# A nanobody on the helical face of a DUF1465 protein

The nanobody (VHH) covered two helical stretches of a DUF1465 family protein from Sandarakinorhabdus, one early in the sequence and one late, along with part of a basic loop near the N terminus. Every statement about binding rested on a computed assessment of the interface, and the structures too were predicted, not measured.

Target sequence: MAARGRKPKRVLPLRAHLDALYHDTIAVSEAARRWFDGPGRLWSEELPPPQRLAVSMEALGVTTRLLGVMNWLLHPAHDGEVKALQPIDCPEPPPLPADHPLLATEGGPIAMASRQALARAHQLIRDNGDTP

Starting nanobody: QLQLVESGGGLVQAGGSLRLSCTASGFAYLMGWFRQGPGKEREFVASINLIDGSANYADSVKGRFTISRDNAKNTLYLQMNSLKSEDTAVYYCAAGEYSDGYDLTNPDEVDYWGKGTRVTVSS

Here is the predicted structure of the unmutated complex.
Amino acid sequence: MAARGRKPKRVLPLRAHLDALYHDTIAVSEAARRWFDGPGRLWSEELPPPQRLAVSMEALGVTTRLLGVMNWLLHPAHDGEVKALQPIDCPEPPPLPADHPLLATEGGPIAMASRQALARAHQLIRDNGDTP
Amino acid sequence: QLQLVESGGGLVQAGGSLRLSCTASGFAYLMGWFRQGPGKEREFVASINLIDGSANYADSVKGRFTISRDNAKNTLYLQMNSLKSEDTAVYYCAAGEYSDGYDLTNPDEVDYWGKGTRVTVSS
């Protein structure tokens, strides 16, 4: 039940990394739904059209990345004892511009968390590509 | 690699206030503050989950310290009020890469440390 001290990321068993990523991806997904479907939608509707488009594109990207990570985590080959990590069919996006409108809002951390979740999946694959 | 840079430390009289800042180079799910007093081990002060905003505090600072974040500046704050001589320490910004089963209250949960900023409370 109670969590204990955690060793550096690379020394933990692969299962522990996958479980942590799953939990974080669920948490980010819930936060994204609450903000983008609520206050974030109202906020974005008042933006000038080019900025509103930029926010809408990133909101779609957030959903796409989180779904991609979740589908990858739930792959049957990743259930229980993992013998080989499957590839993920979701490429990492280019960085957001420093002046992206989301970065000044509560949506900024959510967007960055979705990007980090995808980056963690890619890193796990690189680190464990031929893992027995 | 997440880099954390603290500022705002200094000398303050007992009963006074001070605000520490920590600027992060990127995103972490958990951030917080630890401190190390003279001859003591590093101890937890406060932490915050950056997705849901929930915060934890050490009993010794509850009601006196407030942790918060400015998303636009990617900056974590620790507002310290009603300071006591016991609060004298080097304060470290801390970040945890994972949120599952952790609240960043144990140094073993910390993935990234800042260099620290010194707070001295004179009586």

Numbering ran sequentially along each chain, without an antibody scheme. Each step altered the reference, meaning the best nanobody so far.

## CDR3 beside the early helix

Step 1 made Asp100Glu, at a residue that rested against target His23. Predicted binding was about the same, and Asp100 stayed. In a shifted pose, the glutamate kept that contact and its backbone hydrogen-bonded to target Asp24. A longer acid apparently offered little extra.

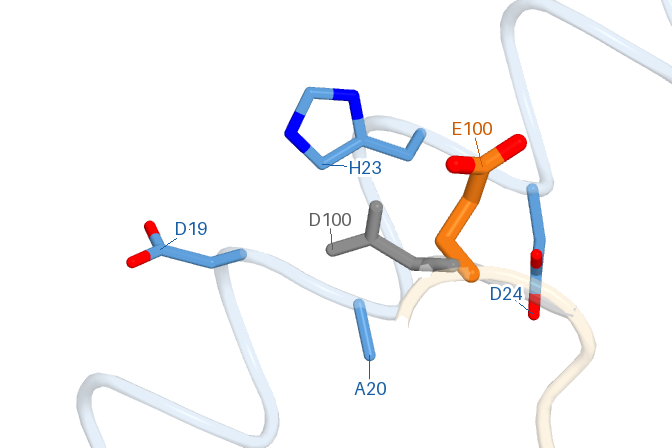
Asp100Glu near target His23 and Asp24, with the old side chain gray, the new one orange and target residues blue. These views use one predicted model apiece and draw its polar contacts as dashes; the text goes by what most predictions agree on, which may be fewer bonds.

Step 2, Gly101Lys, replaced a glycine with no lasting target contact. The variant ranked level with the reference and was set aside. The pose moved, but lysine found no steady partner either, which probably explained the indifference.

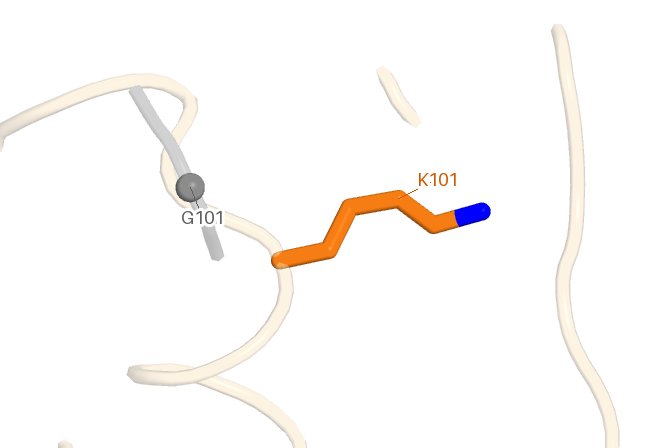
Gly101Lys, with the old binder overlaid on the new pose and no target residue close enough to draw.

In step 3, Ser99Lys changed a residue that hydrogen-bonded to target Asp24 through both backbone and side chain. Predicted binding was far weaker. No reliable pose emerged. Although lysine could in principle pair with aspartate, its length probably did not suit the close approach that serine allowed.

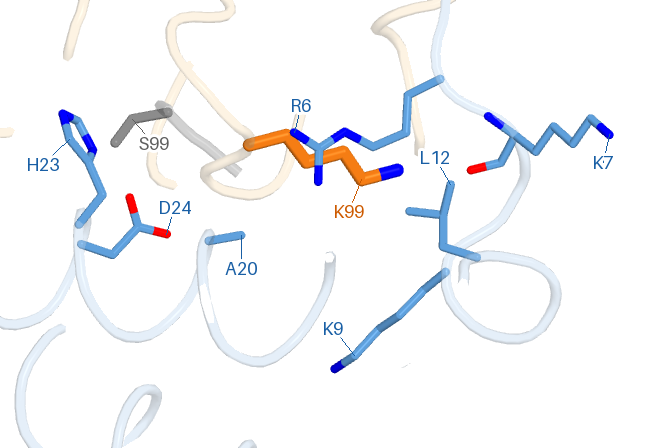
Ser99Lys overlaid on the earlier pose, near target Ala20, His23 and Asp24.

## The CDR3 flank and the CDR1 contact patch

Step 4 introduced Asp108Glu where the aspartate had no steady partner. The predicted effect was neutral, and the reference stood. Glutamate also stayed free of the target, and a new backbone-to-backbone hydrogen bond between binder Ala72 and target Leu103 brought no evident benefit.

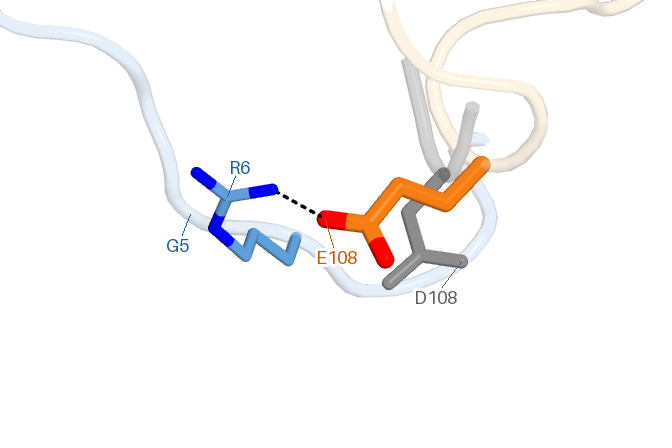
Asp108Glu beside target Gly5 and Arg6.

Step 5, Phe27Glu, replaced a CDR1 ring lying on target Pro109, Met112 and Ala113. It came out far behind in the prediction. The binder could not be placed with confidence, plausibly because burying a carboxylate on that nonpolar patch would strip it of water without compensation.

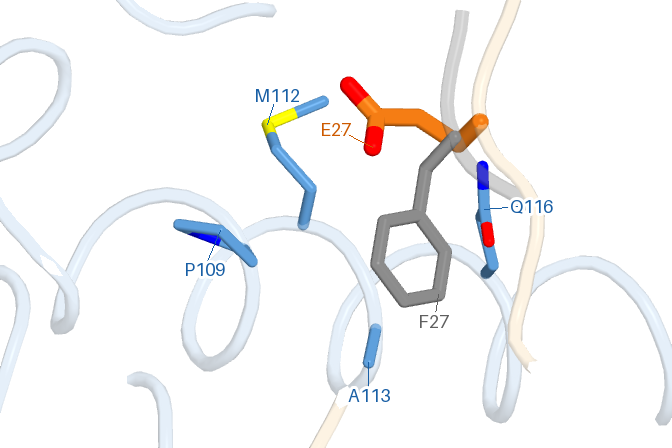
Phe27Glu with target Pro109, Met112, Ala113 and Gln116.

Step 6 tried Asp108Thr at the unpartnered aspartate. The ranking hardly moved, so the substitution was not kept. Threonine grazed target Arg4 in a shifted pose, and binder Glu97 lost its salt bridge to target Lys9, suggesting that the bridge was dispensable.

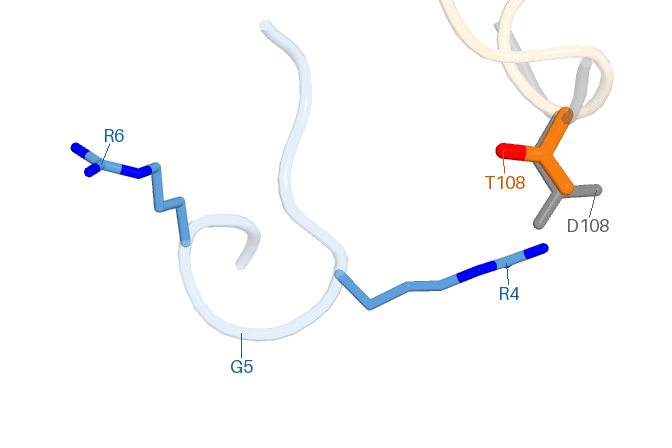
Asp108Thr near target Arg4, Gly5 and Arg6.

In step 7, Phe27Met exchanged the ring on target Pro109, Met112 and Ala113 for a flexible nonpolar chain. This ranked worse. The model gave no dependable pose. Hydrophobicity alone seemed insufficient, and the patch probably favored a broad, rigid ring.

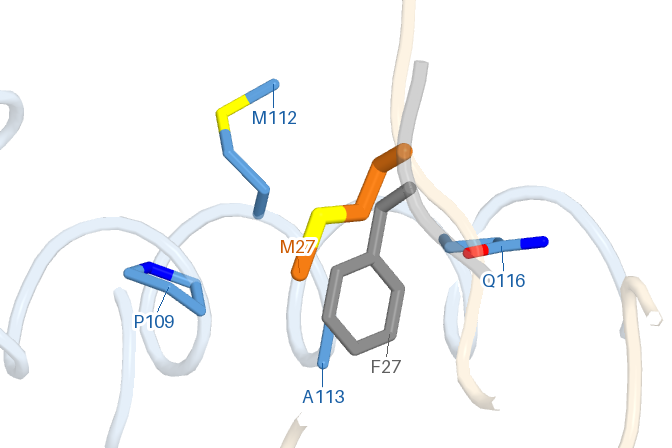
Phe27Met facing target Pro109, Met112 and Ala113.

## Around target Asp24

Step 8 made Tyr98Lys. The tyrosine had hydrogen-bonded to target His17 and lain against target Ala20 and Arg120. The predicted effect was negative. With the pose uncertain, likely reasons were the loss of ring packing and a positive charge brought near the arginine.

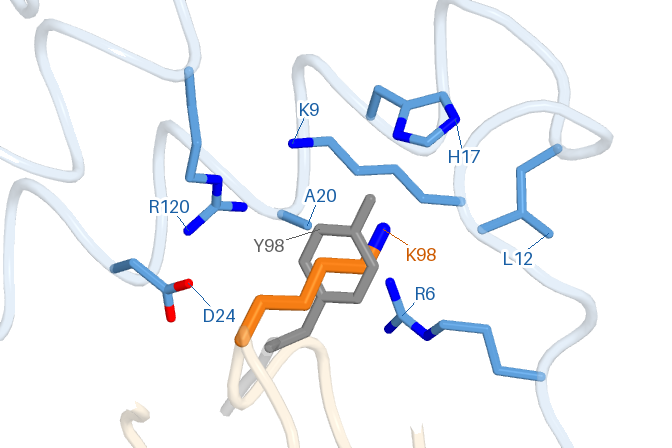
Tyr98Lys overlaid on the earlier pose, among target His17, Ala20 and Arg120.

Step 9 combined Glu97Asn and Ser99His, altering the salt bridge partner of target Lys9 and the hydrogen-bonding partner of target Asp24. The pair ranked far worse. No trustworthy pose resulted. Crowding at position 99 would fit step 3, but the two effects could not be separated.

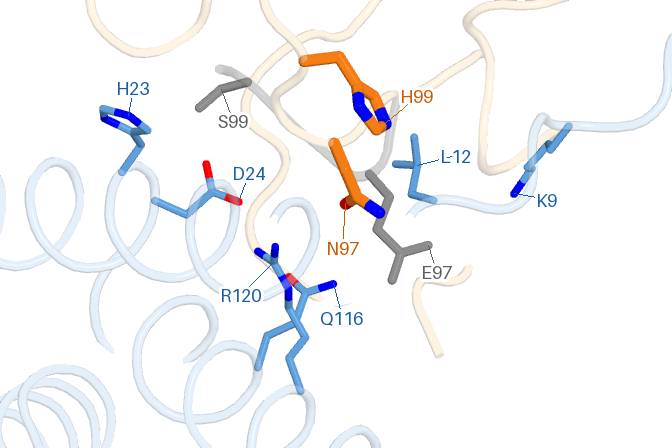
Glu97Asn and Ser99His with target Lys9, Asp24 and Arg120.

Step 10 paired Ala28Thr with Ser99Gln. The alanine had only brushed target Gln116, while the serine held target Asp24. Predicted binding was weaker. The new contacts were unresolved. A larger residue at 99 was again the suspect, though the threonine's share was unknown.

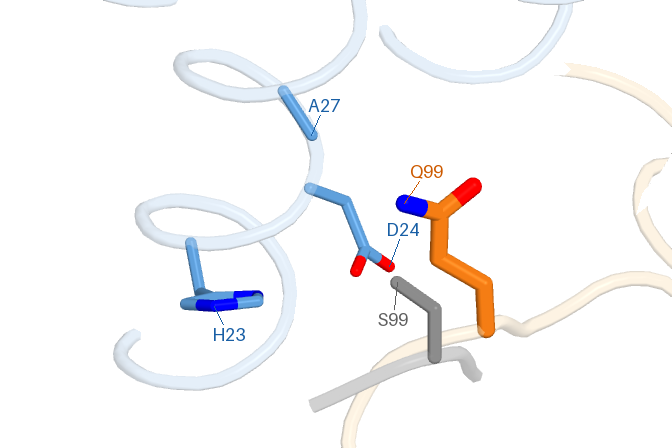
Ser99Gln near target His23, Asp24 and Ala27.

Step 11, Tyr29Asn, removed a CDR1 ring that touched target Asp24, Val28 and Ala113 and hydrogen-bonded to that alanine's backbone. The variant fell far behind in the prediction. It had no convincing placement, perhaps because a short polar amide could not supply nonpolar bulk between the helices.

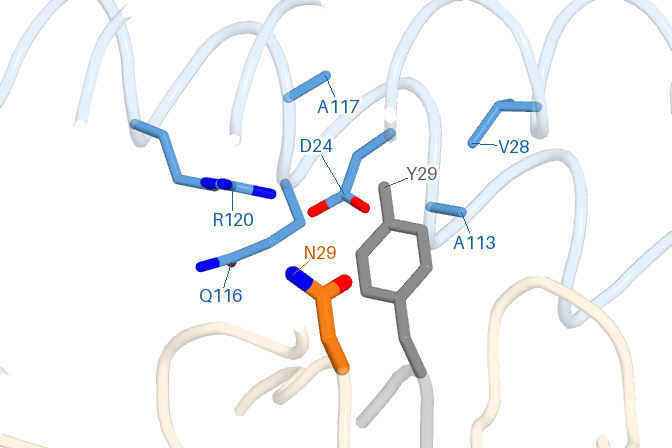
Tyr29Asn among target Asp24, Val28 and Ala113.

Step 12 applied Ser99His and Asp100Ile to the residues contacting target Asp24 and His23, respectively. The predicted effect was strongly negative. The pose was unreliable, and the isoleucine could not be judged alone. Every variant that enlarged Ser99 had lost ground, consistent with a tight polar site.

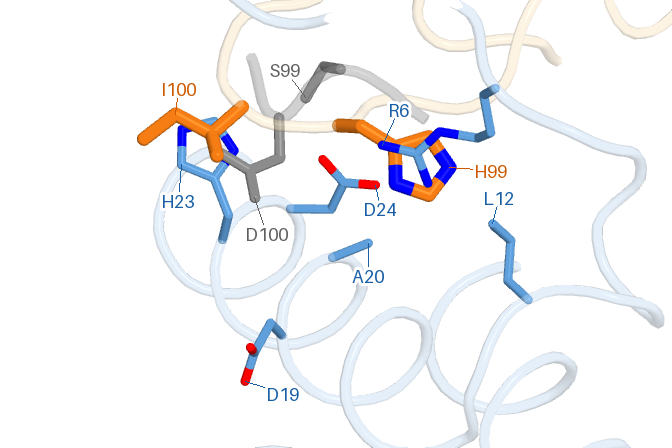
Ser99His and Asp100Ile overlaid on the earlier pose, by target His23 and Asp24.

## CDR3 and the basic loop

Step 13 joined Tyr102Leu and Asp108Glu, at two positions lacking stable target contacts. The variant came out even in the prediction and was not carried forward. Leu102 remained unengaged, while Glu108 met target Gly5 in a shifted pose. The bridge from binder Glu97 to target Lys9 again vanished without apparent cost.

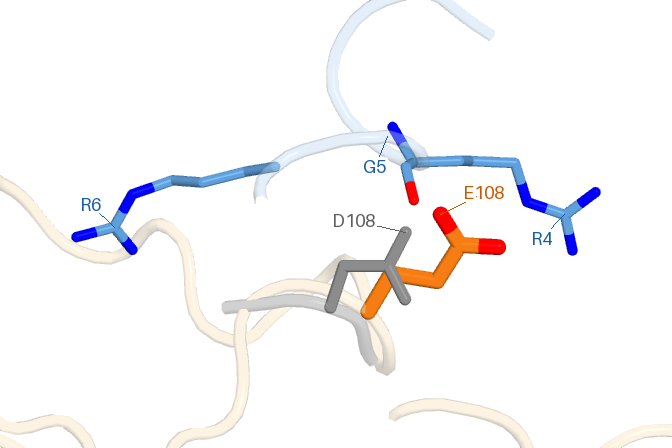
Asp108Glu alongside target Arg4, Gly5 and Arg6.

Step 14, Glu97Gln, neutralized the residue paired with target Lys9. Predicted binding was stronger, and this became the reference. The pose shifted, and the Gln97 backbone hydrogen-bonded to target Gln116. Binder Asp111 took over the salt bridge, binder Tyr98 traded target Ala20 for Gln116, and binder Ser99 lost its backbone bond to target Asp24. Removing the charge may have let the loop settle more favorably.

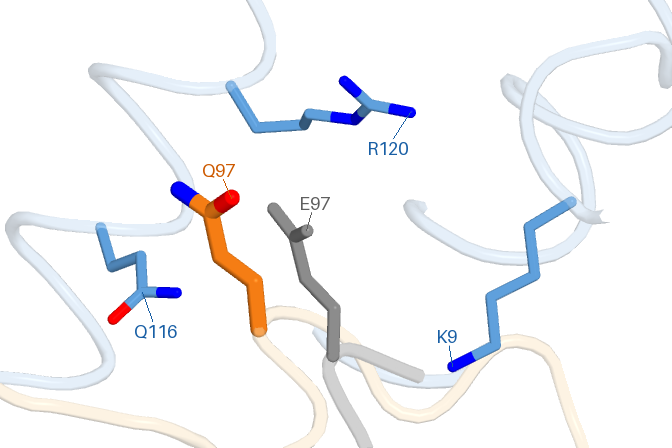
Glu97Gln with target Lys9, Gln116 and Arg120.

## The three CDRs across the helices

Step 15 made Phe27Asn and Ile51His. In this reference, the phenylalanine covered target Pro109, Met112, Ala113 and Gln116, and the CDR2 isoleucine sat on target Val28 and Ala113. The variant ranked far worse. No credible pose was found. Both substitutions put polar groups on largely nonpolar surface, and either could have been responsible.

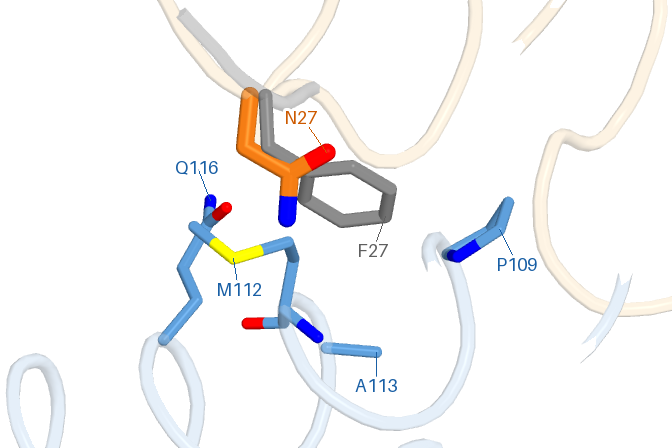
Phe27Asn overlaid on the earlier pose, against target Pro109, Met112 and Ala113.

Step 16, Asp100Trp, replaced an aspartate that by then rested on target Ala20. It came out ahead in the prediction and was adopted. Tryptophan spanned target Ala20 and His23, and its backbone hydrogen-bonded to target Asp24. Glutamate had made that bond without benefit, so the broad ring was the likelier contributor. The pose also shifted: binder Tyr98 gained packing with target Leu12 and His17 and a hydrogen bond to the latter. Binder Gln97 and Tyr98 let go of target Gln116, and binder Asp111 lost its bridge to target Lys9.

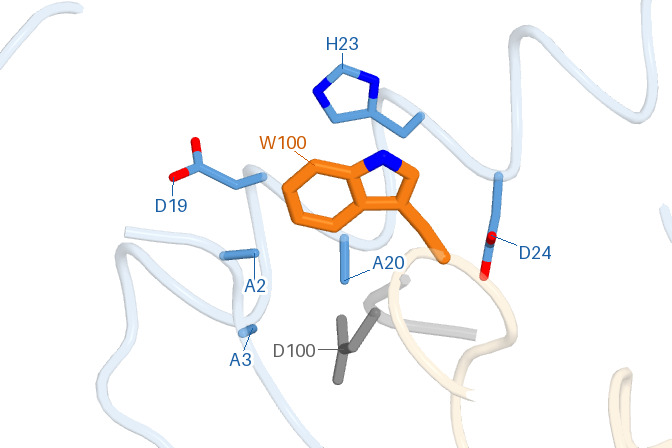
Asp100Trp near target Ala20, His23 and Asp24, with the old binder overlaid on the new pose.

Step 17 combined Tyr29Ile and Tyr102Val. Tyr29 had touched target Asp24, Ala113 and Gln116 and bonded to the alanine's backbone, whereas Tyr102 had no steady partner. The predicted effect was positive, and both were kept. Ile29 contacted only target Ala113, and Val102 skimmed target Arg10. Binder Ile51 left target Ala113 for Ala27, binder Tyr98 reached target Asp24, and binder Asn71 hydrogen-bonded to the backbone of target Thr105. Neither substitution could be credited alone, but the contrast with Tyr29Asn suggested that nonpolar bulk mattered more at 29 than the hydroxyl.

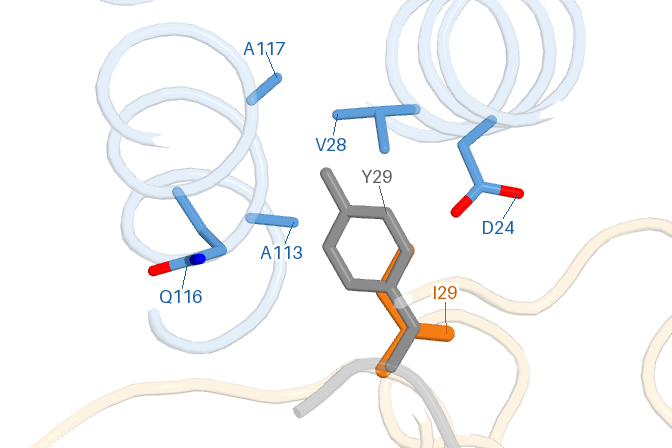
Tyr29Ile with target Asp24, Val28, Ala113 and Gln116.

Step 18 made Leu50Met, at a CDR2 residue in glancing contact with target Pro109. Predicted binding was essentially unchanged, and leucine stayed. Methionine touched the proline just as lightly, as might be expected at the rim. Binder Ile51 replaced Ile29 on target Ala113 and lost target Ala27 and Val28, an apparently even exchange.

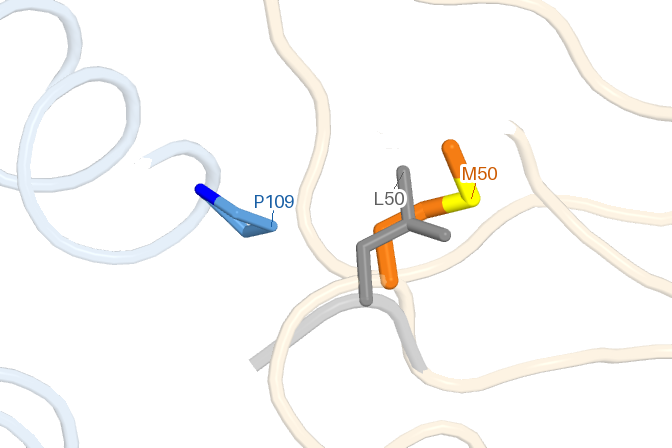
Leu50Met beside target Pro109.

## The whole interface

The best design came from step 17 and carried Tyr29Ile, Glu97Gln, Asp100Trp and Tyr102Val. It ranked far better than the start, with a confidently predicted interface.

Final nanobody: QLQLVESGGGLVQAGGSLRLSCTASGFAILMGWFRQGPGKEREFVASINLIDGSANYADSVKGRFTISRDNAKNTLYLQMNSLKSEDTAVYYCAAGQYSWGVDLTNPDEVDYWGKGTRVTVSS

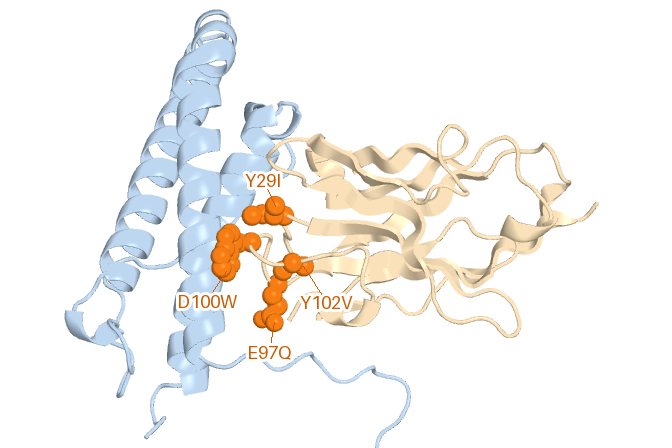
The final complex, with the target pale blue, the binder pale orange and side chains differing from the start as orange spheres.

On the late helix, the predictions favored an aromatic ring at binder position 27, over target Pro109, Met112, Ala113 and Gln116. Beside it they favored nonpolar bulk at 29, with binder Ile51 extending the packing to target Ala27 and Val28.

Along the early helix, they favored a small hydrogen-bonding residue between two aromatics. Binder Tyr98 reached from target Leu12 and His17 to Arg120, binder Ser99 held target Asp24 through backbone and side chain, and binder Trp100 covered target Ala20 and His23. Neutral glutamine was preferred to glutamate at 97, where in the final model it joined binder Tyr112 in hydrogen-bonding to target Arg120. At the basic loop, binder Asp111 paired with target Arg10 and binder Trp113 lay against target Lys7, though neither was varied.

The substitutions tried at binder positions 50, 101 and 108 made little difference. The predictions argued against losing the ring at 27 or 98, placing a short polar side chain at 29, and enlarging Ser99.